Engineer: The surface this nanobody covers is a patch of helices and adjoining loops on an ABM domain-containing protein.

The target sequence is: MIKVIIERHIAEGLEKAYQEKIRALMLQITDRPGFLKGDAYRDVHHPNHFYVISNWENIECWERWQSSPGRQQLLGELAPFMESDEKCTVLALKVSYEAQPAKYARPTQTYSY

The starting nanobody is: QVQLQESGGGLVQAGGSLRLSCAASGSTSSIRGMGWYRQAPGKQRELVAHSISGFPPIYADSVKGRFTISRDNAKNTVYLQMNSLKPEDTAVYYCNAITVSSSNKPSYYWGQGTQVTVSS

Structure prediction before any mutation:
């Protein structure tokens, strides 16, 4: 399981239009092979900084989407709202912690060699 | 590179109308949007209206119903029809163009600005 973090800086005044556009586009990725979950966020202290955080079954599923014509079309639709290139960070799970007293679990460490 | 030339600014009485024009020249084939920002003395620049290809016109709340943006893509020109002008609309109005490269890289271009002054 992998987590992908996409950061986008949106041009001043275009934030609302970007949010409407990204909401529609996120509905289009729910059918992609290996897509598990996606959430859109706004930086609380920087109202023009936005994040899409998604979970994928594995890196191969993400890479197929990332290099696909569909993703290139999505980037073309979003580009007019962005003031710079997006920043993409791909993360592998290493360890998880849960809050007490709910389902407390001992941390499990995972390495990718 | 894109160059932008604004015209149509001036002095008008409150309740009056003006029409701004902005023509783009240079590498215009990659233009994906054109619009207007304004800056009043002592204030930050703000969006007035924007026309992005494939998207409905975008307006600041303060100008909705009074201002109308339109584009002539054949001439690479954007227009701003400003009706029911108020003294608070007094500002320098800047034309903006957004280009997107074949690799989906955005760039922003700005005109030199045109003064709009609304007297009471």
């Amino acid at each position: 399981m992998i987590k992908v973090i996409i950061e986008r800086h949106i041009a001043e005044g275009l934030e609302k239009a970007y949010q409407e556009k990204i909401r529609a586009l996120m509905l289009q990725i729910t059918d992609r092979p290996g897509f598990l979950k996606g959430d859109a966020y706004r930086d609380v202290h920087h109202p023009n900084h936005f994040y899409v955080i998604s979970n994928w079954e594995n890196i191969e599923c993400w890479e197929r989407w990332q290099s696909s014509p569909g993703r290139q079309q999505l980037l073309g639709e979003l580009a007019p709202f962005m003031e710079s290139d997006e920043k993409c960070t791909v993360l592998a799970l290493k360890v998880s912690y849960e809050a007490q007293p709910a389902k407390y679990a001992r941390p499990t460490q995972t390495y990718s060699y | 590179q894109v160059q932008l030339q604004e015209s149509g600014g001036g002095l008008v009485q409150a309740g009056g109308s003006l029409r701004l024009s902005c023509a783009a020249s240079g590498s215009t084939s990659s233009i994906r949007g054109m619009g207007w920002y304004r800056q009043a003395p002592g204030k930050q620049r703000e969006l007035v209206a924007h026309s992005i290809s494939g998207f409905p016109p975008i307006y600041a709340d303060s100008v909705k119903g009074r201002f109308t943006i339109s584009r002539d893509n054949a001439k690479n020109t954007v227009y701003l029809q400003m009706n029911s002008l108020k003294p608070e609309d007094t500002a320098v109005y800047y034309c903006n163009a957004i280009t997107v490269s074949s690799s989906n890289k955005p760039s922003y271009y700005w005109g030199q600005g045109t003064q709009v002054t609304v007297s009471s």

Analyst: All structures and effects here come from computation, not experiment. Numbering runs sequentially along each chain, without an antibody scheme, and every mutation is in the binder.

Engineer: The first step is N104P/Y108M, in CDR3. Binder Asn104 touches target Leu75 and hydrogen-bonds to the Gln72 backbone; binder Tyr108 touches target Ala11 and hydrogen-bonds to the Pro80 backbone. Is the target predicted to be held more firmly?

Analyst: No, far less firmly, and no reliable pose emerges. Losing either hydrogen bond could matter, as could a proline constraining the loop, but the mutations can't be separated.

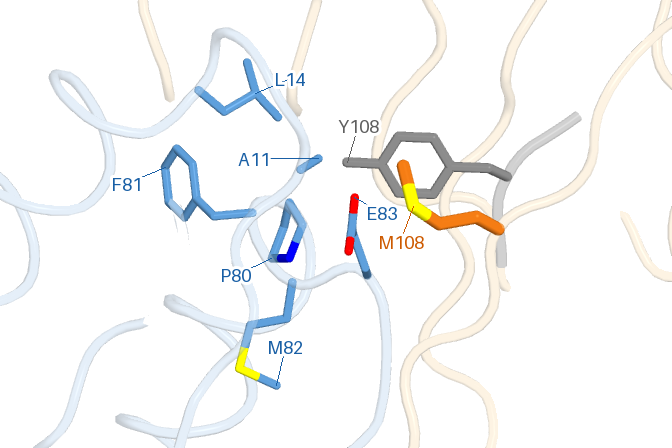
Y108M near target Ala11, Pro80 and Glu83, with the old side chain gray, the new one orange and target residues blue. In every panel, a dashed line is a polar contact in that particular model; the text follows the consensus of the predictions, so the two can differ.

Engineer: Binder Phe55 rests against target Ala17, Lys21 and Phe81, and binder Pro106 against target Met82 and Ser84. How does F55W/P106L stack up against the running best, still the starting design?

Analyst: Far behind in predicted binding, with no dependable placement. Both replacements are bigger, so either might crowd the interface.

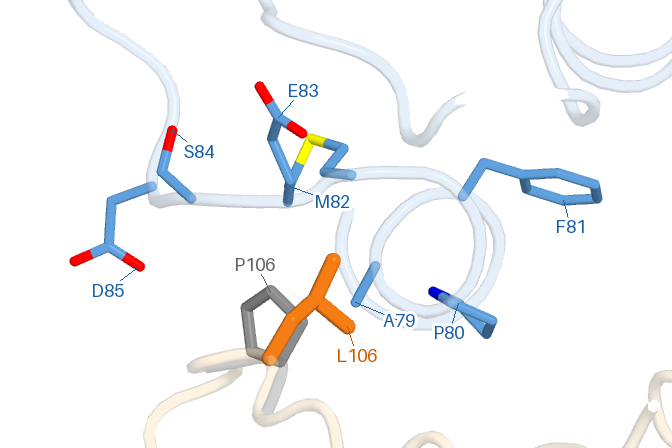
P106L overlaid on the earlier pose, near target Met82 and Ser84.

Engineer: F55Y/I98L changes that same phenylalanine along with binder Ile98, which contacts target Pro80. Would binding suffer?

Analyst: No, it is predicted to hold about steady, but in a different pose. Binder Tyr55 meets target Ala11 and Glu83 and hydrogen-bonds to the Glu12 backbone, while binder Leu98 meets target Pro80 and Phe81. One set of contacts apparently substitutes for another, and neither mutation is kept.

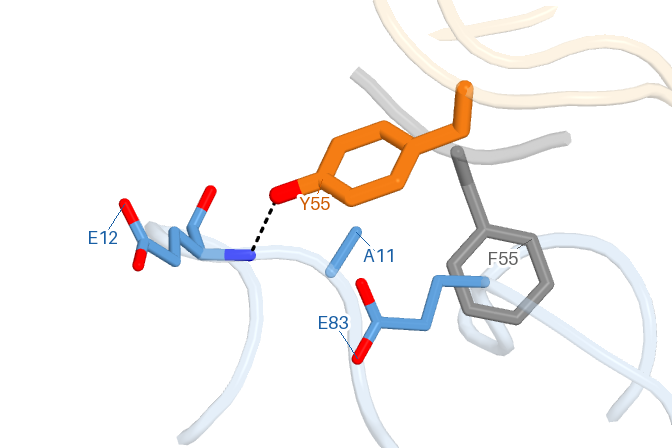
F55Y with the old binder overlaid on the new pose, near target Ala11, Glu12 and Glu83.

Engineer: Binder Ser53, in CDR2, has no consistent target contact. Does S53D leave binding intact?

Analyst: Yes, predicted binding is essentially untouched. Aspartate finds no steady partner either, which probably explains why its charge is tolerated. It isn't carried forward.

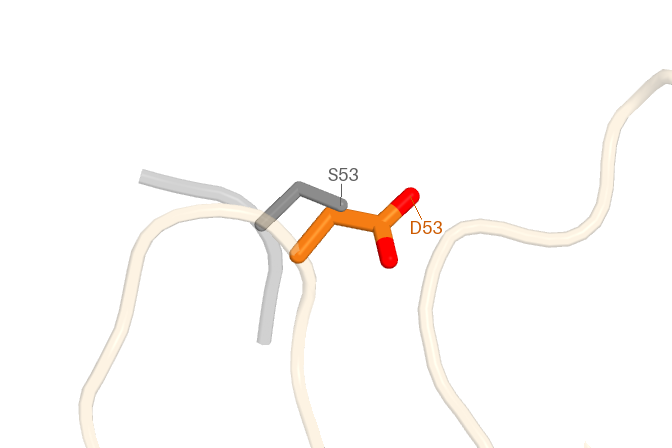
S53D, with no target residue close enough to draw.

Engineer: Binder Val100 sits against target Ala79 and Pro80, and binder Pro106 against target Met82 and Ser84. I'm curious whether V100L/P106K gives a firmer hold.

Analyst: No, the predicted hold is far weaker, without a trustworthy pose. Either longer side chain may fit poorly, and removing proline may loosen CDR3.

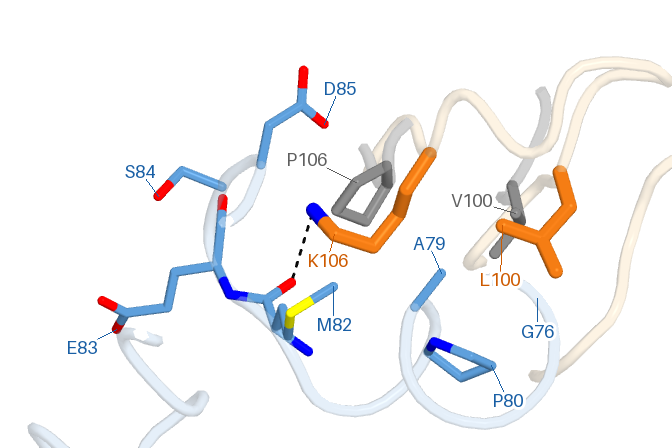
V100L/P106K near target Ala79, Pro80, Met82 and Ser84.

Engineer: Binder Gly54 has no lasting target contact, while binder Ile98 leans on target Pro80. How does G54N/I98V compare with the running best?

Analyst: Ahead in predicted binding, so it becomes the running best. Binder Asn54 gains no steady contact, and Val98 still meets target Pro80. Valine may fit that ring more comfortably, or asparagine may restrict CDR2's flexibility, but the contacts don't explain the gain or say which mutation supplies it.

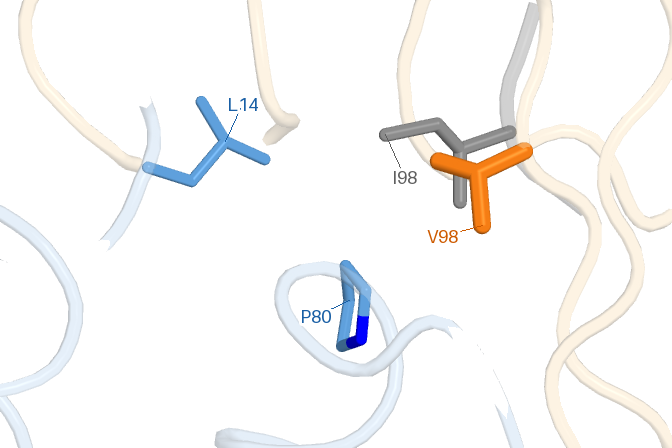
I98V near target Leu14 and Pro80.

Engineer: If V100A trims the binder valine lying against target Ala79 and Pro80, would binding suffer?

Analyst: Yes, predicted binding suffers badly. Alanine only grazes target Ala79 and loses Pro80. Valine's two methyl groups probably provide nonpolar contact that alanine is too short to make.

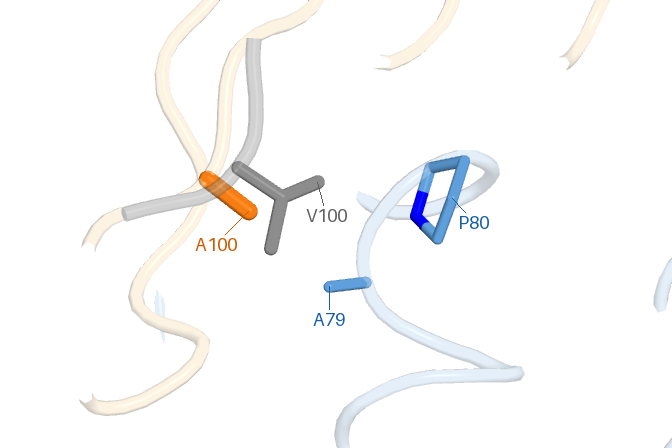
V100A near target Ala79 and Pro80.

Engineer: In the running best, binder Pro106 touches target Ala79, Met82 and Ser84. Does P106I leave binding intact?

Analyst: No, it severely impairs predicted binding, and the pose becomes uncertain. Isoleucine is also nonpolar, so what matters is probably proline's compact ring or its restraint on the backbone.

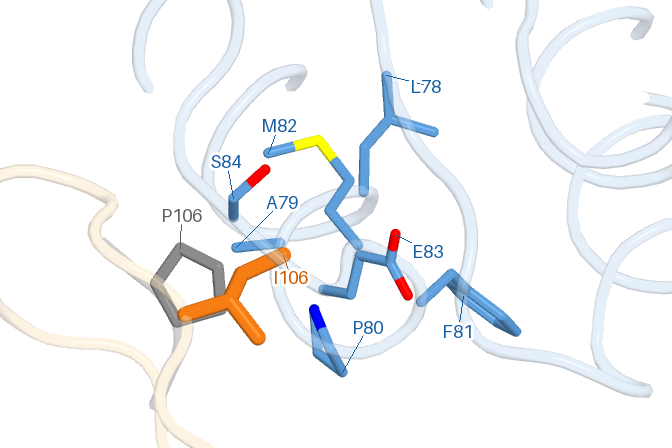
P106I overlaid on the earlier pose, near target Ala79, Met82 and Ser84.

Engineer: Binder Tyr108 now contacts target Ala11 and Glu83 and hydrogen-bonds to the Pro80 backbone. Does Y108V leave the target bound more firmly?

Analyst: Yes, more firmly in the prediction, and it joins G54N/I98V in the running best. Valine retains only the contact with target Glu83, so that hydrogen bond is dispensable. A smaller, beta-branched residue may relieve crowding or suit the local backbone, though the contacts alone don't account for the improvement.

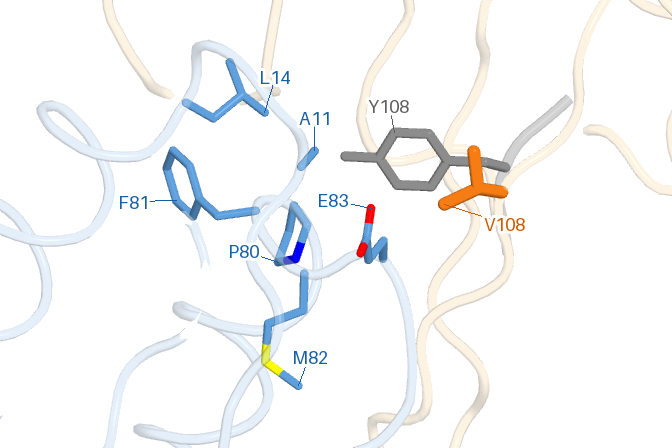
Y108V near target Ala11, Pro80 and Glu83.

Engineer: Binder Lys105 lies against target Asp85. How does K105W stack up?

Analyst: Far behind in computed binding, with no convincing pose. A flexible, positive side chain suits an acidic neighbour, and a bulky, neutral ring probably sacrifices both fit and charge attraction.

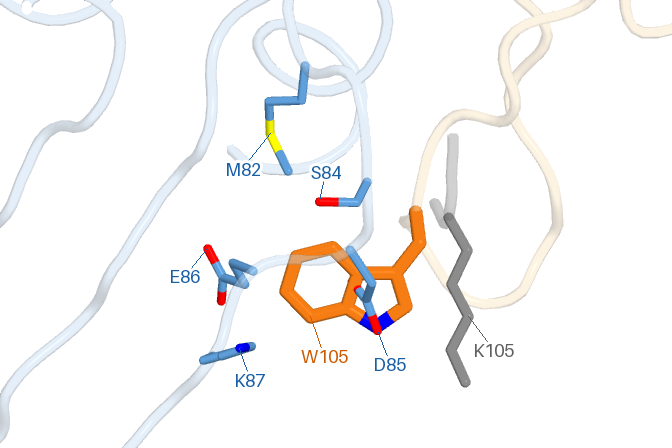
K105W overlaid on the earlier pose, near target Ser84, Asp85 and Glu86.

Engineer: Binder Ile52, in CDR2, touches target Pro80 and Phe81. Would binding suffer with I52E?

Analyst: Yes, it is expected to suffer greatly, and the binder can't be placed reliably. Glutamate would likely bury a charge against two nonpolar rings, which offer nothing to replace the water it gives up.

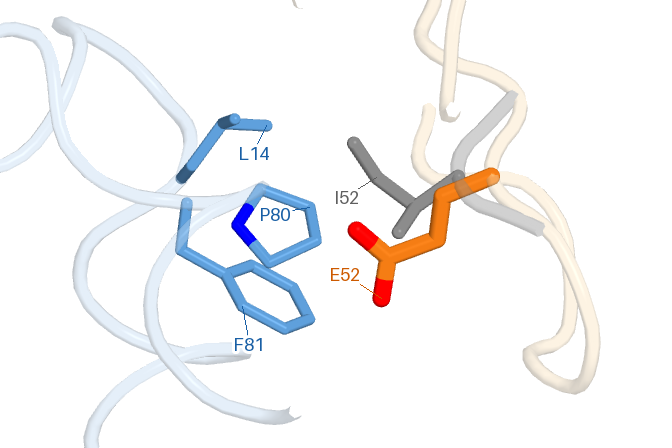
I52E overlaid on the earlier pose, near target Leu14, Pro80 and Phe81.

Engineer: Binder Arg32, in CDR1, also rests on target Pro80. Does R32H preserve binding?

Analyst: No, predicted binding falls sharply, leaving no clear pose. Histidine is shorter, stiffer and mostly neutral, so it may lack the necessary reach or charge.

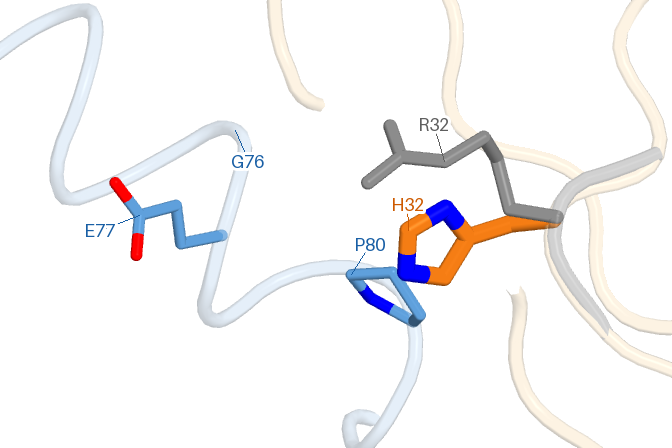
R32H overlaid on the earlier pose, near target Gly76, Glu77 and Pro80.

Engineer: Returning to binder Lys105 beside target Asp85, does K105R hold the target more firmly?

Analyst: No, about as firmly, by prediction. Arginine keeps the contact and adds a salt bridge to target Asp85, but binder Pro106 loses its own contact with that aspartate. The changes may cancel, and lysine stays.

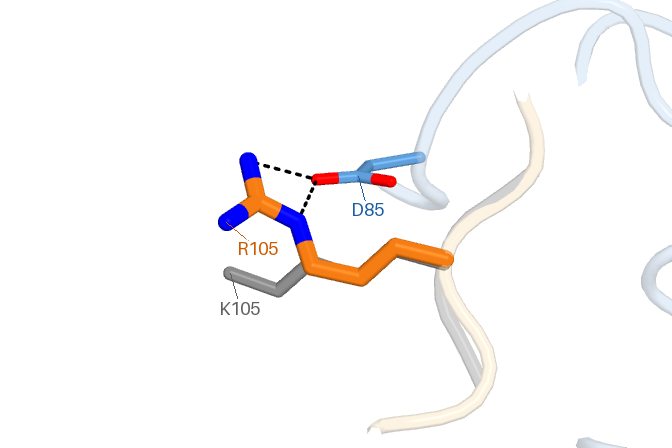
K105R beside target Asp85.

Engineer: Binder Ile52 contacts target Pro80 and Phe81, while binder Pro106 spans target Ala79, Met82, Ser84 and Asp85. Where does I52V/P106H stand against the running best?

Analyst: Far behind on predicted binding, with the placement unresolved. Losing proline is a plausible cause given P106I, but shortening the isoleucine could contribute.

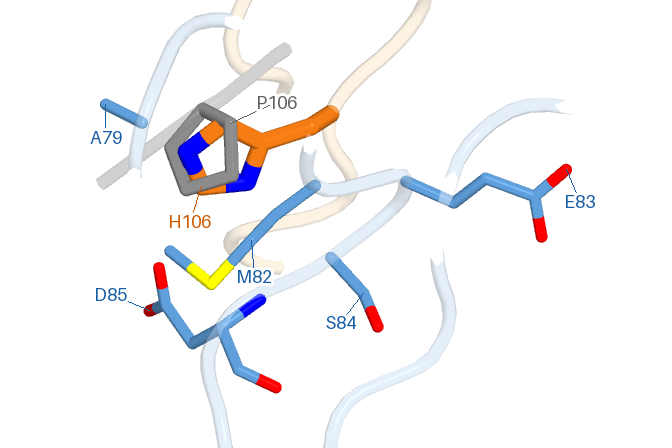
P106H near target Ala79, Met82, Ser84 and Asp85.

Engineer: N104D/P106V replaces that proline and binder Asn104, which touches target Leu75 and Gly76 and hydrogen-bonds to the Gln72 backbone. Would binding suffer?

Analyst: Yes, heavily in the prediction, and no credible pose appears. Aspartate can't donate a side-chain hydrogen bond as asparagine can, and valine lacks proline's ring. Either could be responsible.

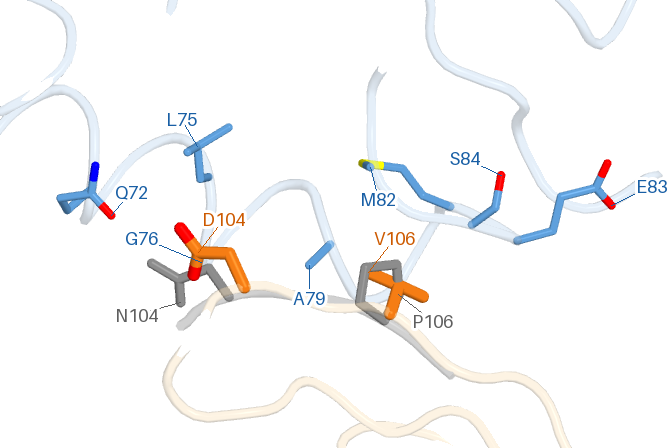
N104D/P106V overlaid on the earlier pose, near target Gln72, Leu75, Met82 and Ser84.

Engineer: Binder Ile58 meets target Leu14 and Ala17. Does binding survive I58L/P106E, which also replaces the proline beside target Met82 and Asp85?

Analyst: No, modelled binding is greatly impaired, with no reliable arrangement. Glutamate removes the ring and may be repelled by target Glu83 and Asp85. The effect of I58L itself remains unknown.

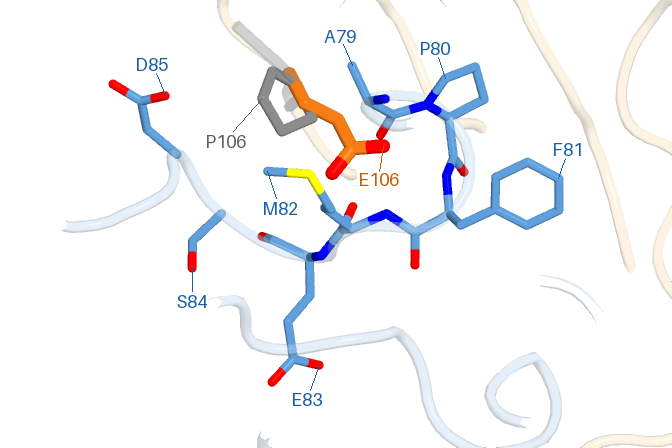
P106E overlaid on the earlier pose, near target Met82, Glu83 and Asp85.

Engineer: Take V100L alone, at the binder valine touching target Ala79 and Pro80. Is the hold firmer?

Analyst: No, it is predicted to be far weaker, and the pose is uncertain. Since alanine also does poorly, this spot seems to need valine's size and shape, with alanine underfilling it and leucine crowding it.

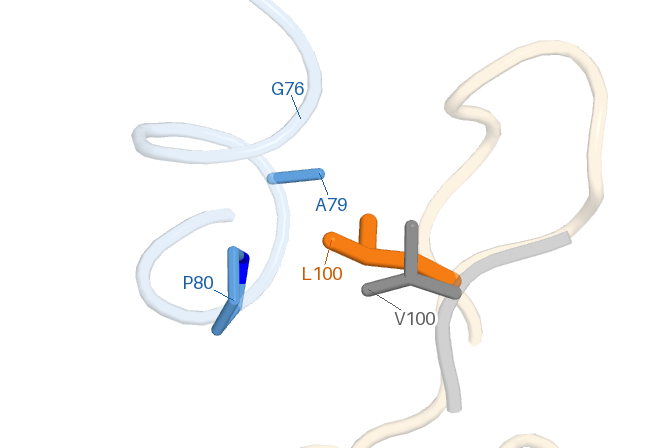
V100L overlaid on the earlier pose, near target Gly76, Ala79 and Pro80.

Engineer: Binder Phe55 touches target Ala17 and Phe81, and binder Asn104 bonds to target Gln72's backbone while touching Leu75 and Gly76. How does F55L/N104Y compare?

Analyst: Behind the running best in predicted binding. Leucine keeps target Phe81, but both it and binder Ile58 lose target Ala17. Tyrosine lies against target Gln72, Leu75 and Gly76 without the hydrogen bond. Losses at either site could explain the decline.

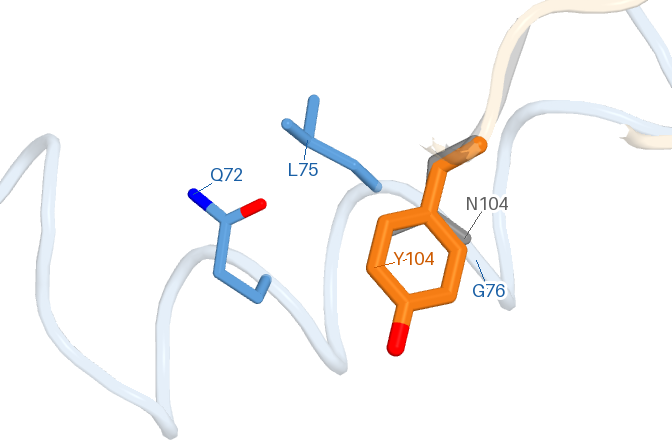
N104Y near target Gln72, Leu75 and Gly76.

Engineer: Does R32K, at the binder arginine against target Pro80, leave binding intact?

Analyst: Yes, predicted binding is essentially unchanged, and arginine stays. Lysine still reaches target Pro80. Set beside R32H, this suggests that a long, flexible, positive side chain is what counts.

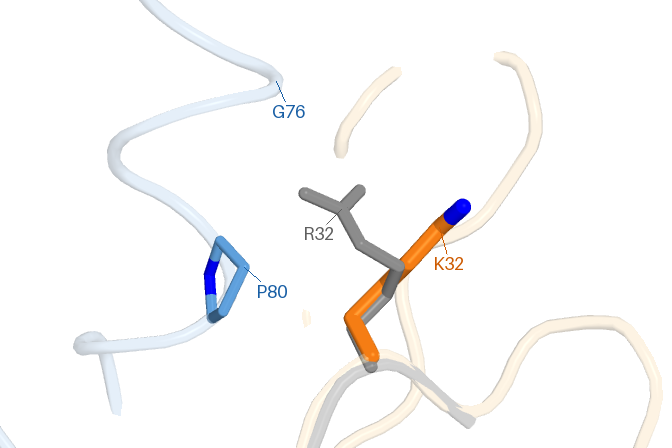
R32K near target Gly76 and Pro80.

Engineer: Which design comes out best overall?

Analyst: G54N/I98V/Y108V, which has a confidently modelled interface and is predicted to bind far better than the start.

Its sequence is: QVQLQESGGGLVQAGGSLRLSCAASGSTSSIRGMGWYRQAPGKQRELVAHSISNFPPIYADSVKGRFTISRDNAKNTVYLQMNSLKPEDTAVYYCNAVTVSSSNKPSVYWGQGTQVTVSS

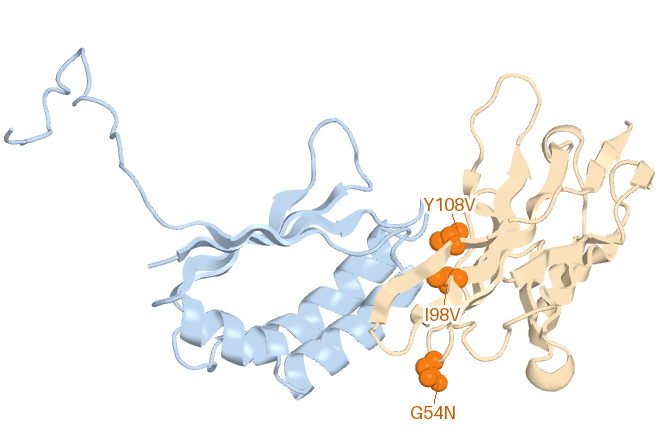
The whole final complex, with the target pale blue, the binder pale orange and side chains that differ from the start as orange spheres.

Engineer: What does this target want from a binder?

Analyst: The predictions favor closely fitted nonpolar side chains around target Ala79, Pro80 and Phe81, supplied by binder Ile52, Phe55, Val98 and Val100. They also favor a long, positive residue at binder position 32, another at 105 beside target Asp85, and valine over tyrosine at 108. Proline appears preferred at 106, since every variant replacing it does far worse, although only P106I isolates that position. Binder Asn104 and its bond to target Gln72 look worth keeping, on evidence from paired mutations only.

At the neighbouring target loop, binder Tyr37, Leu47, His50 and Ile58 cover target Glu12 through Leu14, though none is changed alone. The predictions argue against a negative charge at binder position 52, alanine or leucine at 100, histidine at 32 and tryptophan at 105. Across this surface, they appear to reward fit more than added bulk or extra polar bonds.